The surface this binder covers is a patch of helices and loops on a response regulator from an unclassified Chloroflexota bacterium. It offers leucines and alanines to pack against, exposed backbone for hydrogen bonds, and negatively charged aspartates.

The target sequence, possibly one domain of the protein: MGARHVPLHALHERAGLPPSSGSPFRRVKRVLVAEDDPDTATAIKEALEEHLPITVDHVTNGALVLDHISALETDPDLVILDVSMPGLNGIDVFDLLRASASFIHVPVLFLTATPDRAEQASARFGTSSVMAKPFDCDALVRRVDDLLARATRVA

The starting design, a 94-residue minibinder: MSKEEKIVKDAKKKLKQLSRLHKKALKKLESGKELTEDKVRDFINFVEVAKSIMKRVIKEDIEKSKKFGKAVLADQKKQLKKYKKELKELEKNN

In silico complex, binder last:
Amino acid sequence: MGARHVPLHALHERAGLPPSSGSPFRRVKRVLVAEDDPDTATAIKEALEEHLPITVDHVTNGALVLDHISALETDPDLVILDVSMPGLNGIDVFDLLRASASFIHVPVLFLTATPDRAEQASARFGTSSVMAKPFDCDALVRRVDDLLARATRVA
Amino acid sequence: MSKEEKIVKDAKKKLKQLSRLHKKALKKLESGKELTEDKVRDFINFVEVAKSIMKRVIKEDIEKSKKFGKAVLADQKKQLKKYKKELKELEKNN
Repeated sequence: MGARHVPLHALHERAGLPPSSGSPFRRVKRVLVAEDDPDTATAIKEALEEHLPITVDHVTNGALVLDHISALETDPDLVILDVSMPGLNGIDVFDLLRASASFIHVPVLFLTATPDRAEQASARFGTSSVMAKPFDCDALVRRVDDLLARATRVA
Repeated sequence: MSKEEKIVKDAKKKLKQLSRLHKKALKKLESGKELTEDKVRDFINFVEVAKSIMKRVIKEDIEKSKKFGKAVLADQKKQLKKYKKELKELEKNN
């Protein structure tokens, strides 16, 4: 249950009812995708927005994740990180996000051709999940839906 | 682009990105109206993580450059030894 002192971007809270698409009592959730391959980014955005009542924002590198989050009035409800981005990779970005008390509870889904590396990082930080690339779109939708539901249940 | 050139280019990109994010985080902390314990703690944690990433990248880049350089030097030494011997043989024939 969210406290009444929670900043405006965190006032959104599930009432325990199953969500319905387009419900006027439910704020549209925001997912941030960090992926340097535009074809993969498009596939993720289309699969998620077609099947879930969410908005997907996309950035092309890891440093832009930090820029994007610091510019937002509300934190994203989920961050999807490609591990293999050039420059700051997905694991680097994860470590930087977890340095902030504000972001330590934001769920992260790693997308990776090398899932063993990302699972090690995920095990250390508790609110993370890993999915292999290439991914099944239905599996991606289900995983994201579950992660978004878990984030709203925790007060 | 060779494998080594790609690794160096990626390391440089990562270090530039970290340096930019560090400067931005410091500017944001210093421009705020209220310096709170939480904001200072978050900044310190960010810098500690960024520093750890930078140290790892620098160490790995230096180690790879050292291995490559040693191999090149060893080959150069072998070629110099070979052709200094050849030159001495040619000088004897003159």

The binder's first helix lies across the target's Pro86 to Leu88 loop and reaches Ala63, Leu66 and Asp67. Its second helix covers the target from Asp92 to Ser100. Every structure and every effect on binding here is computed, not measured. Each candidate is built on the best design so far and compared with it, and only improvements are carried forward.

Does D42F do anything to binding at all? Yes, it is predicted to weaken it. Binder Asp42 hydrogen-bonds to target Ser100. Phenylalanine rests against Ala99, Ser100 and Ala101 but cannot make that bond. The binder also sits differently, so the lost bond may be only part of the reason.

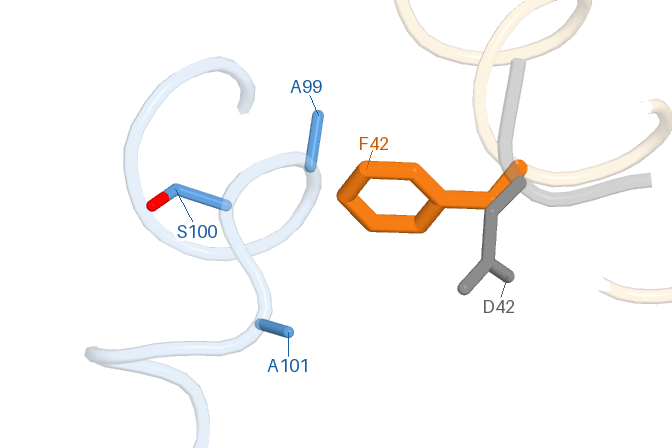
D42F, with the old binder laid onto the new pose, shows the old side chain in gray, the new in orange, and target Ala99, Ser100 and Ala101 in blue. Dashes in these pictures mark polar contacts in a single prediction; only those that persist from model to model count as bonds in the text.

What verdict would you give Q17L? Very unfavourable; predicted binding falls sharply. Binder Gln17 touches target Ala63 and Leu88 and hydrogen-bonds to the Leu88 backbone. Leucine keeps only Ala63, and other losses include the salt bridge from binder Lys14 to target Asp92. The glutamine's amide probably anchors this stretch of helix.

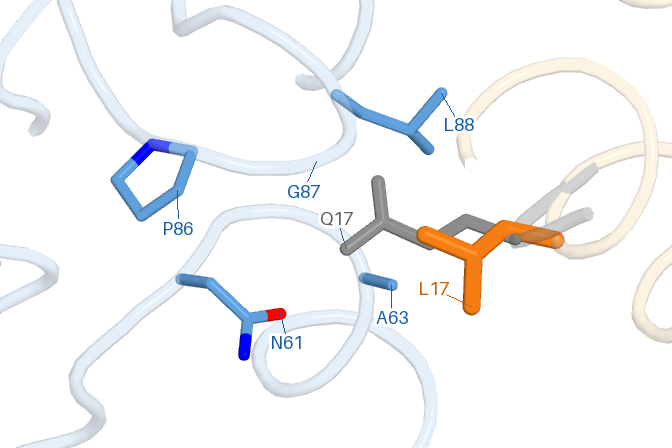
Q17L is shown with target Ala63, Gly87 and Leu88.

Is binding preserved with D10N and K55E together? Preserved and improved, in the prediction, so both are carried forward. Binder Asn10 keeps the aspartate's hydrogen bond to the target's Gly87 backbone but leaves Pro86, while position 55 has no lasting target contact either way. Removing a negative charge facing an acidic surface may help, but neither substitution can be credited alone.

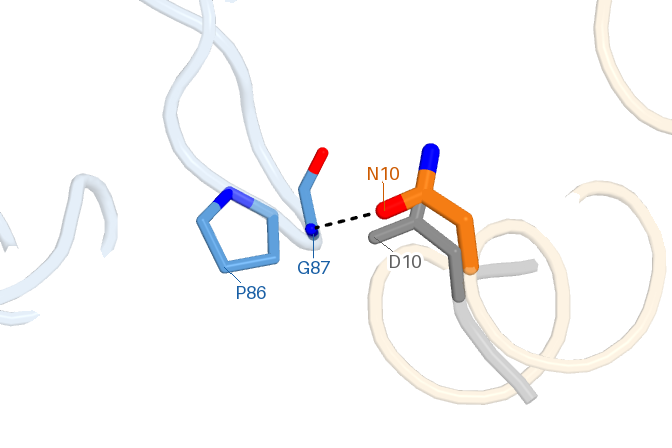
D10N is shown with target Pro86 and Gly87.

Does L21F do anything to binding? Yes, it greatly weakens it in the model. Binder Leu21 fits against target Ala63 and Leu66, and phenylalanine keeps both while adding Leu88. More contact need not mean a better fit, and the ring may be too bulky here.

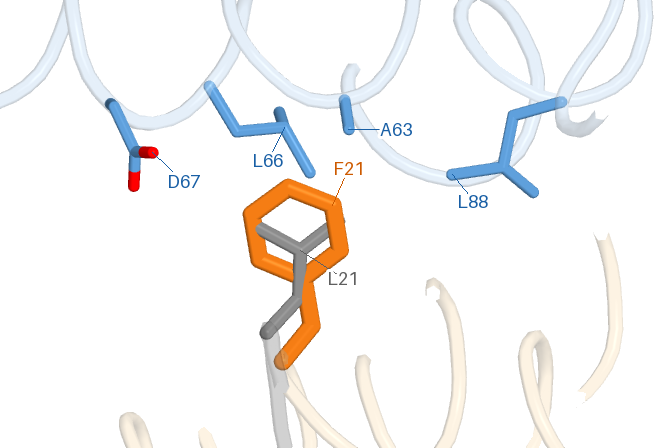
L21F is shown with target Ala63, Leu66, Asp67 and Leu88.

How would you judge K13L? Neutral; predicted binding is flat. Binder Lys13 lies against target Gly87, and leucine reaches Pro86 as well. Neither the lost charge nor the extra contact seems to matter much.

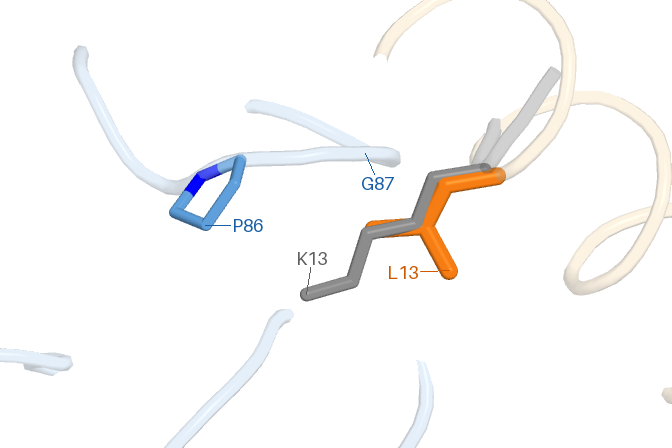
K13L is shown with target Pro86 and Gly87.

Is binding preserved in the V49I variant? Yes, it is modelled as essentially unchanged. Binder Val49, on the second helix, meets target Asp95 and Leu96. Isoleucine, similarly branched and nonpolar, keeps both and adds Ala99 without evident benefit.

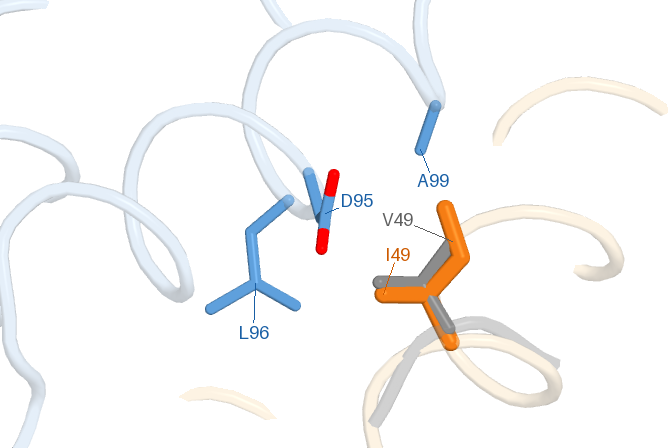
V49I is shown with target Asp95, Leu96 and Ala99.

Does I62D affect binding at all? Yes, it is predicted to strengthen it, and it joins D10N and K55E in the best design so far. Position 62 lies in a binder loop, where neither residue keeps contact with the target, so its contacts do not explain the gain. Aspartate may simply suit that loop better.

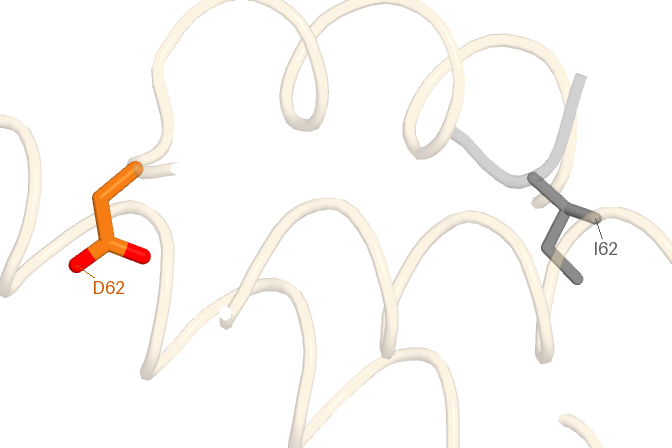
I62D is shown with the old binder laid onto the new pose and no target residue near enough to draw.

What is your verdict on L21F with V49L? Strongly unfavourable; computed binding drops a long way. Binder Phe21 adds target Asp67 and Leu88 to the leucine's contacts, while binder Leu49 trades target Asp95 and Leu96 for Ala99. The earlier result for L21F could account for the drop, leaving the share of V49L unclear.

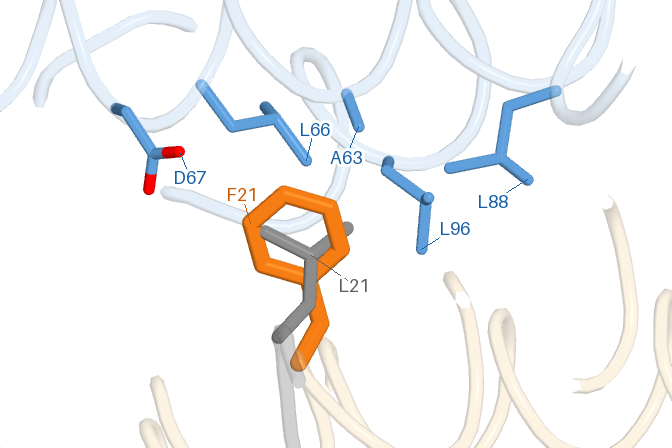
L21F is shown with target Ala63, Leu66, Asp67, Leu88 and Leu96.

Does binding hold up with L18Q and D42M? No, it is predicted to be greatly reduced. Binder Leu18 normally rests on target Leu88, and binder Asp42 on target Ser100. This candidate cannot be placed reliably on the target, so there are no new contacts to read. A polar glutamine facing Leu88 is a plausible cause, but the substitutions are not separated.

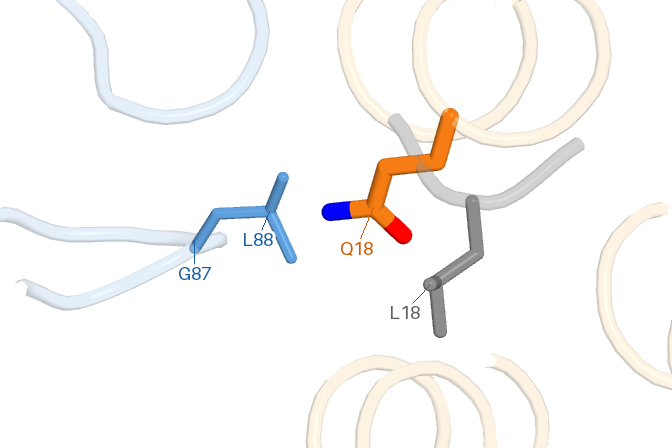
L18Q is shown with target Gly87 and Leu88.

Do K13T and L21F together change binding? Yes, they weaken it in the prediction. Binder Thr13 touches only target Gly87, whereas the lysine by now reaches Pro86 too. Binder Phe21 spreads onto target Leu88 and Leu96, and binder Lys14 loses its salt bridge. Again the ring gains contacts in a poorer candidate.

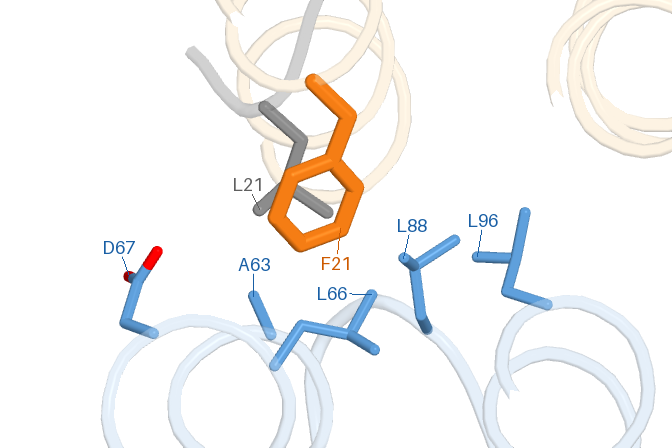
L21F is shown among target Ala63, Leu66, Leu88 and Leu96.

What verdict would you give N10Q with V49H? Unfavourable; modelled binding goes down. Binder Gln10 keeps the hydrogen bond to target Gly87 and adds Pro86, while binder His49 keeps target Asp95 but exchanges Leu96 for Ala99. Losing nonpolar contact with Leu96 looks the likelier cause, though neither substitution is tested alone.

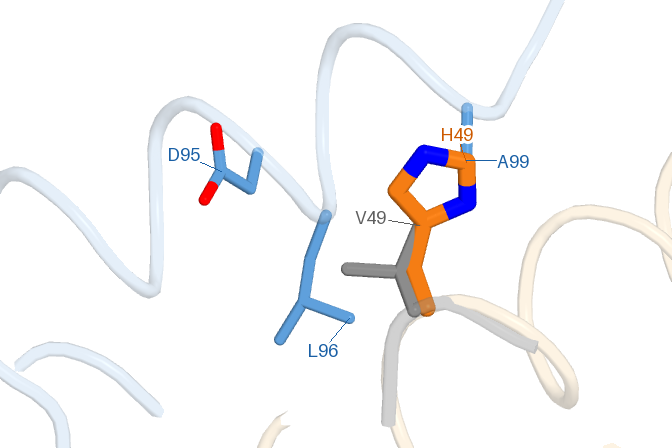
V49H is shown with target Asp95, Leu96 and Ala99.

Is binding preserved with K13R? Yes, it is expected to stay about the same. Arginine retains the positive charge of binder Lys13 and lies against the same target residues, Pro86 and Gly87, without finding a new partner.

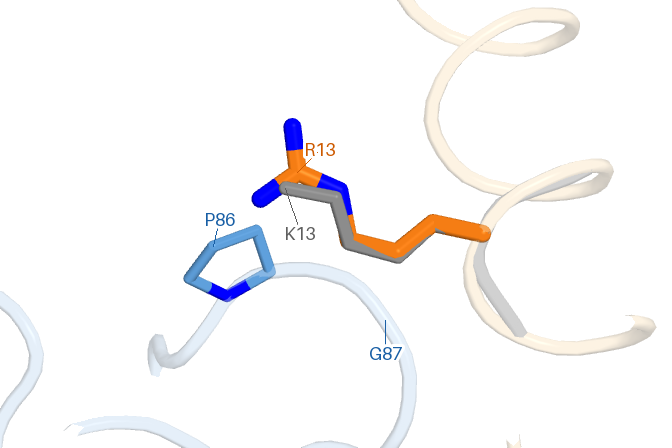
K13R is shown with target Pro86 and Gly87.

Do K13N and Q17W do anything to binding? Yes, they are predicted to weaken it severely. Binder Asn13 lets go of the target loop. Binder Trp17 touches target Asn61, Ala63 and Gly87 but loses the hydrogen bond to Leu88. The binder's Asn10 hydrogen bond and Lys14 salt bridge disappear too. The resemblance to Q17L points toward position 17, although K13N may contribute.

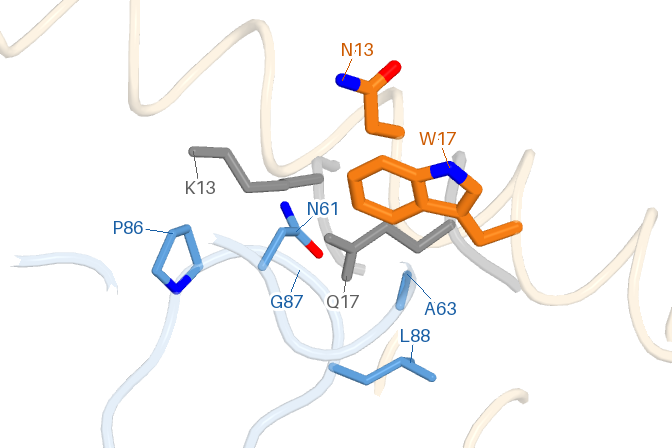
Q17W and K13N are shown with target Asn61, Ala63, Pro86, Gly87 and Leu88.

How would you rate K14E? Unfavourable; computed binding declines. Binder Lys14 lies along target Gly87 and Leu88 and pairs with Asp92. Glutamate retains only the Gly87 contact and puts a negative charge near Asp92, probably turning attraction into repulsion. The binder's neighbouring Lys13 also comes off the loop.

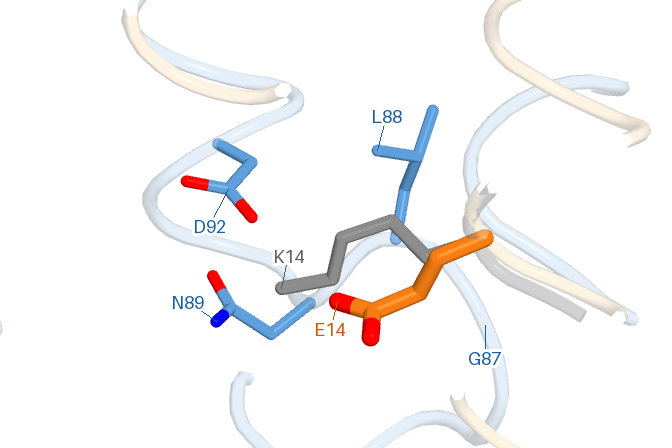
K14E is shown with target Gly87, Leu88, Asn89 and Asp92.

Is binding preserved with D42E and F46Y? Yes, essentially so in the model. Binder Glu42 adds a hydrogen bond to target Ser100, which the aspartate at this stage only touches. Binder Tyr46 keeps the phenylalanine's contact with target Leu96 but loses Leu66. The two effects may both be small, or they may cancel.

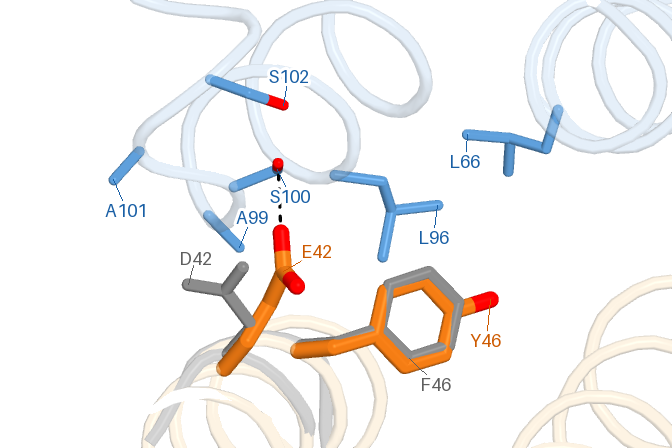
D42E and F46Y are shown with target Leu66, Leu96 and Ser100.

Does pairing K13L with A50M do anything to binding? Not really, the prediction is neutral. Binder Leu13 covers target Pro86 and Gly87 as the lysine does, and binder Met50, like the alanine, only grazes target Leu96. Binder Ile53 gains contact with target Leu88, to no clear advantage.

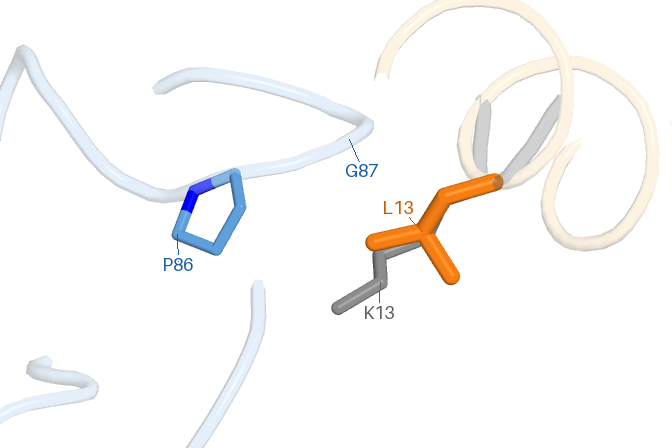
K13L is shown beside target Pro86 and Gly87.

What would you expect of I44D with F68E? The result is very unfavourable; predicted binding drops steeply. These positions, on the binder's second and third helices, have no persistent target contact before or after, so the interface offers no explanation. Replacing two hydrophobic side chains with charges may destabilise the binder's own fold.

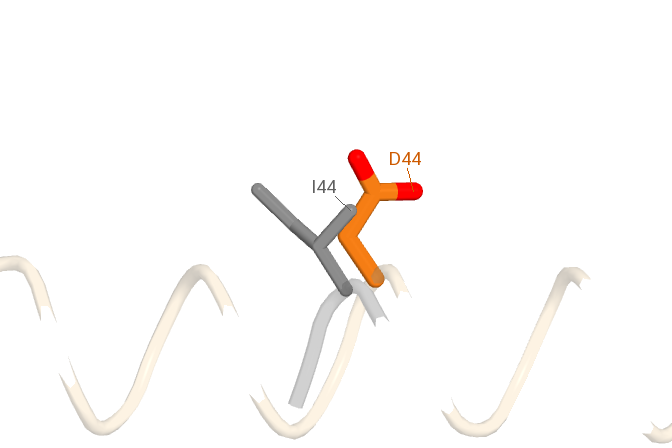
I44D is shown with no target residue near enough to draw.

Is binding preserved in the R20H variant? Yes, computed binding is about level. Binder Arg20 forms a salt bridge with target Asp67, whereas histidine sits against that aspartate and hydrogen-bonds to it. Binder Lys24 also gains packing against Asp67, and these contacts may make up for the lost bridge.

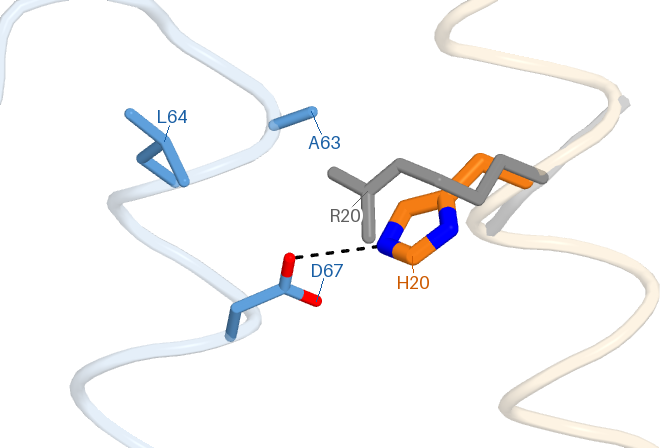
R20H is shown with target Ala63, Leu64 and Asp67.

The best design overall carries D10N, K55E and I62D. It is predicted to bind far better than the starting design, and its interface is modelled with confidence.

Its sequence: MSKEEKIVKNAKKKLKQLSRLHKKALKKLESGKELTEDKVRDFINFVEVAKSIMERVIKEDDEKSKKFGKAVLADQKKQLKKYKKELKELEKNN

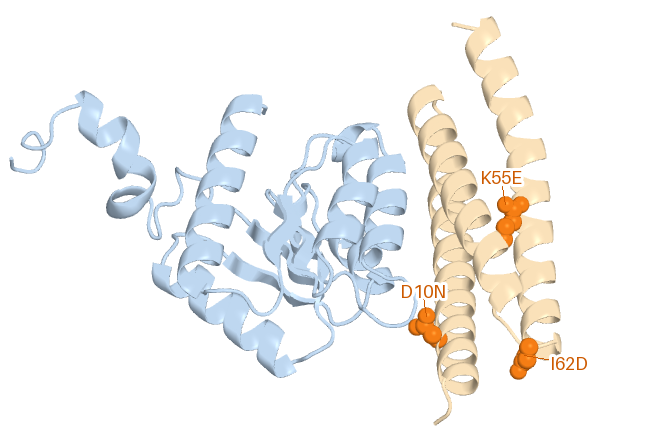
The final complex shows the target in pale blue, the binder in pale orange, and the side chains that differ from the start as orange spheres.

So what does this target want? On the binder's first helix, the predictions favour hydrogen bonds to the target's loop backbone, from Asn10 to Gly87 and especially from Gln17 to Leu88. They favour positive Lys14 opposite target Asp92, and leucines at 18 and 21 against target Leu88, Ala63 and Leu66. Binder Arg20 and Lys24 pair with target Asp67, though histidine serves about as well at 20. Position 13 accepts lysine, arginine or leucine.

On the second helix, the favoured design covers target Leu96 with nonpolar Phe46, Val49 and Ile53, with isoleucine also tolerated at 49, and keeps an acidic residue at 42 beside target Ser100. Away from the interface, aspartate is preferred to isoleucine at binder position 62.

The predictions argue against leucine or tryptophan at binder position 17, phenylalanine at 21 or 42, and a negative charge at 14. With less certainty, because the substitutions come in pairs, they also discourage polar residues at 18 and 49 and charges in place of the binder's Ile44 and Phe68.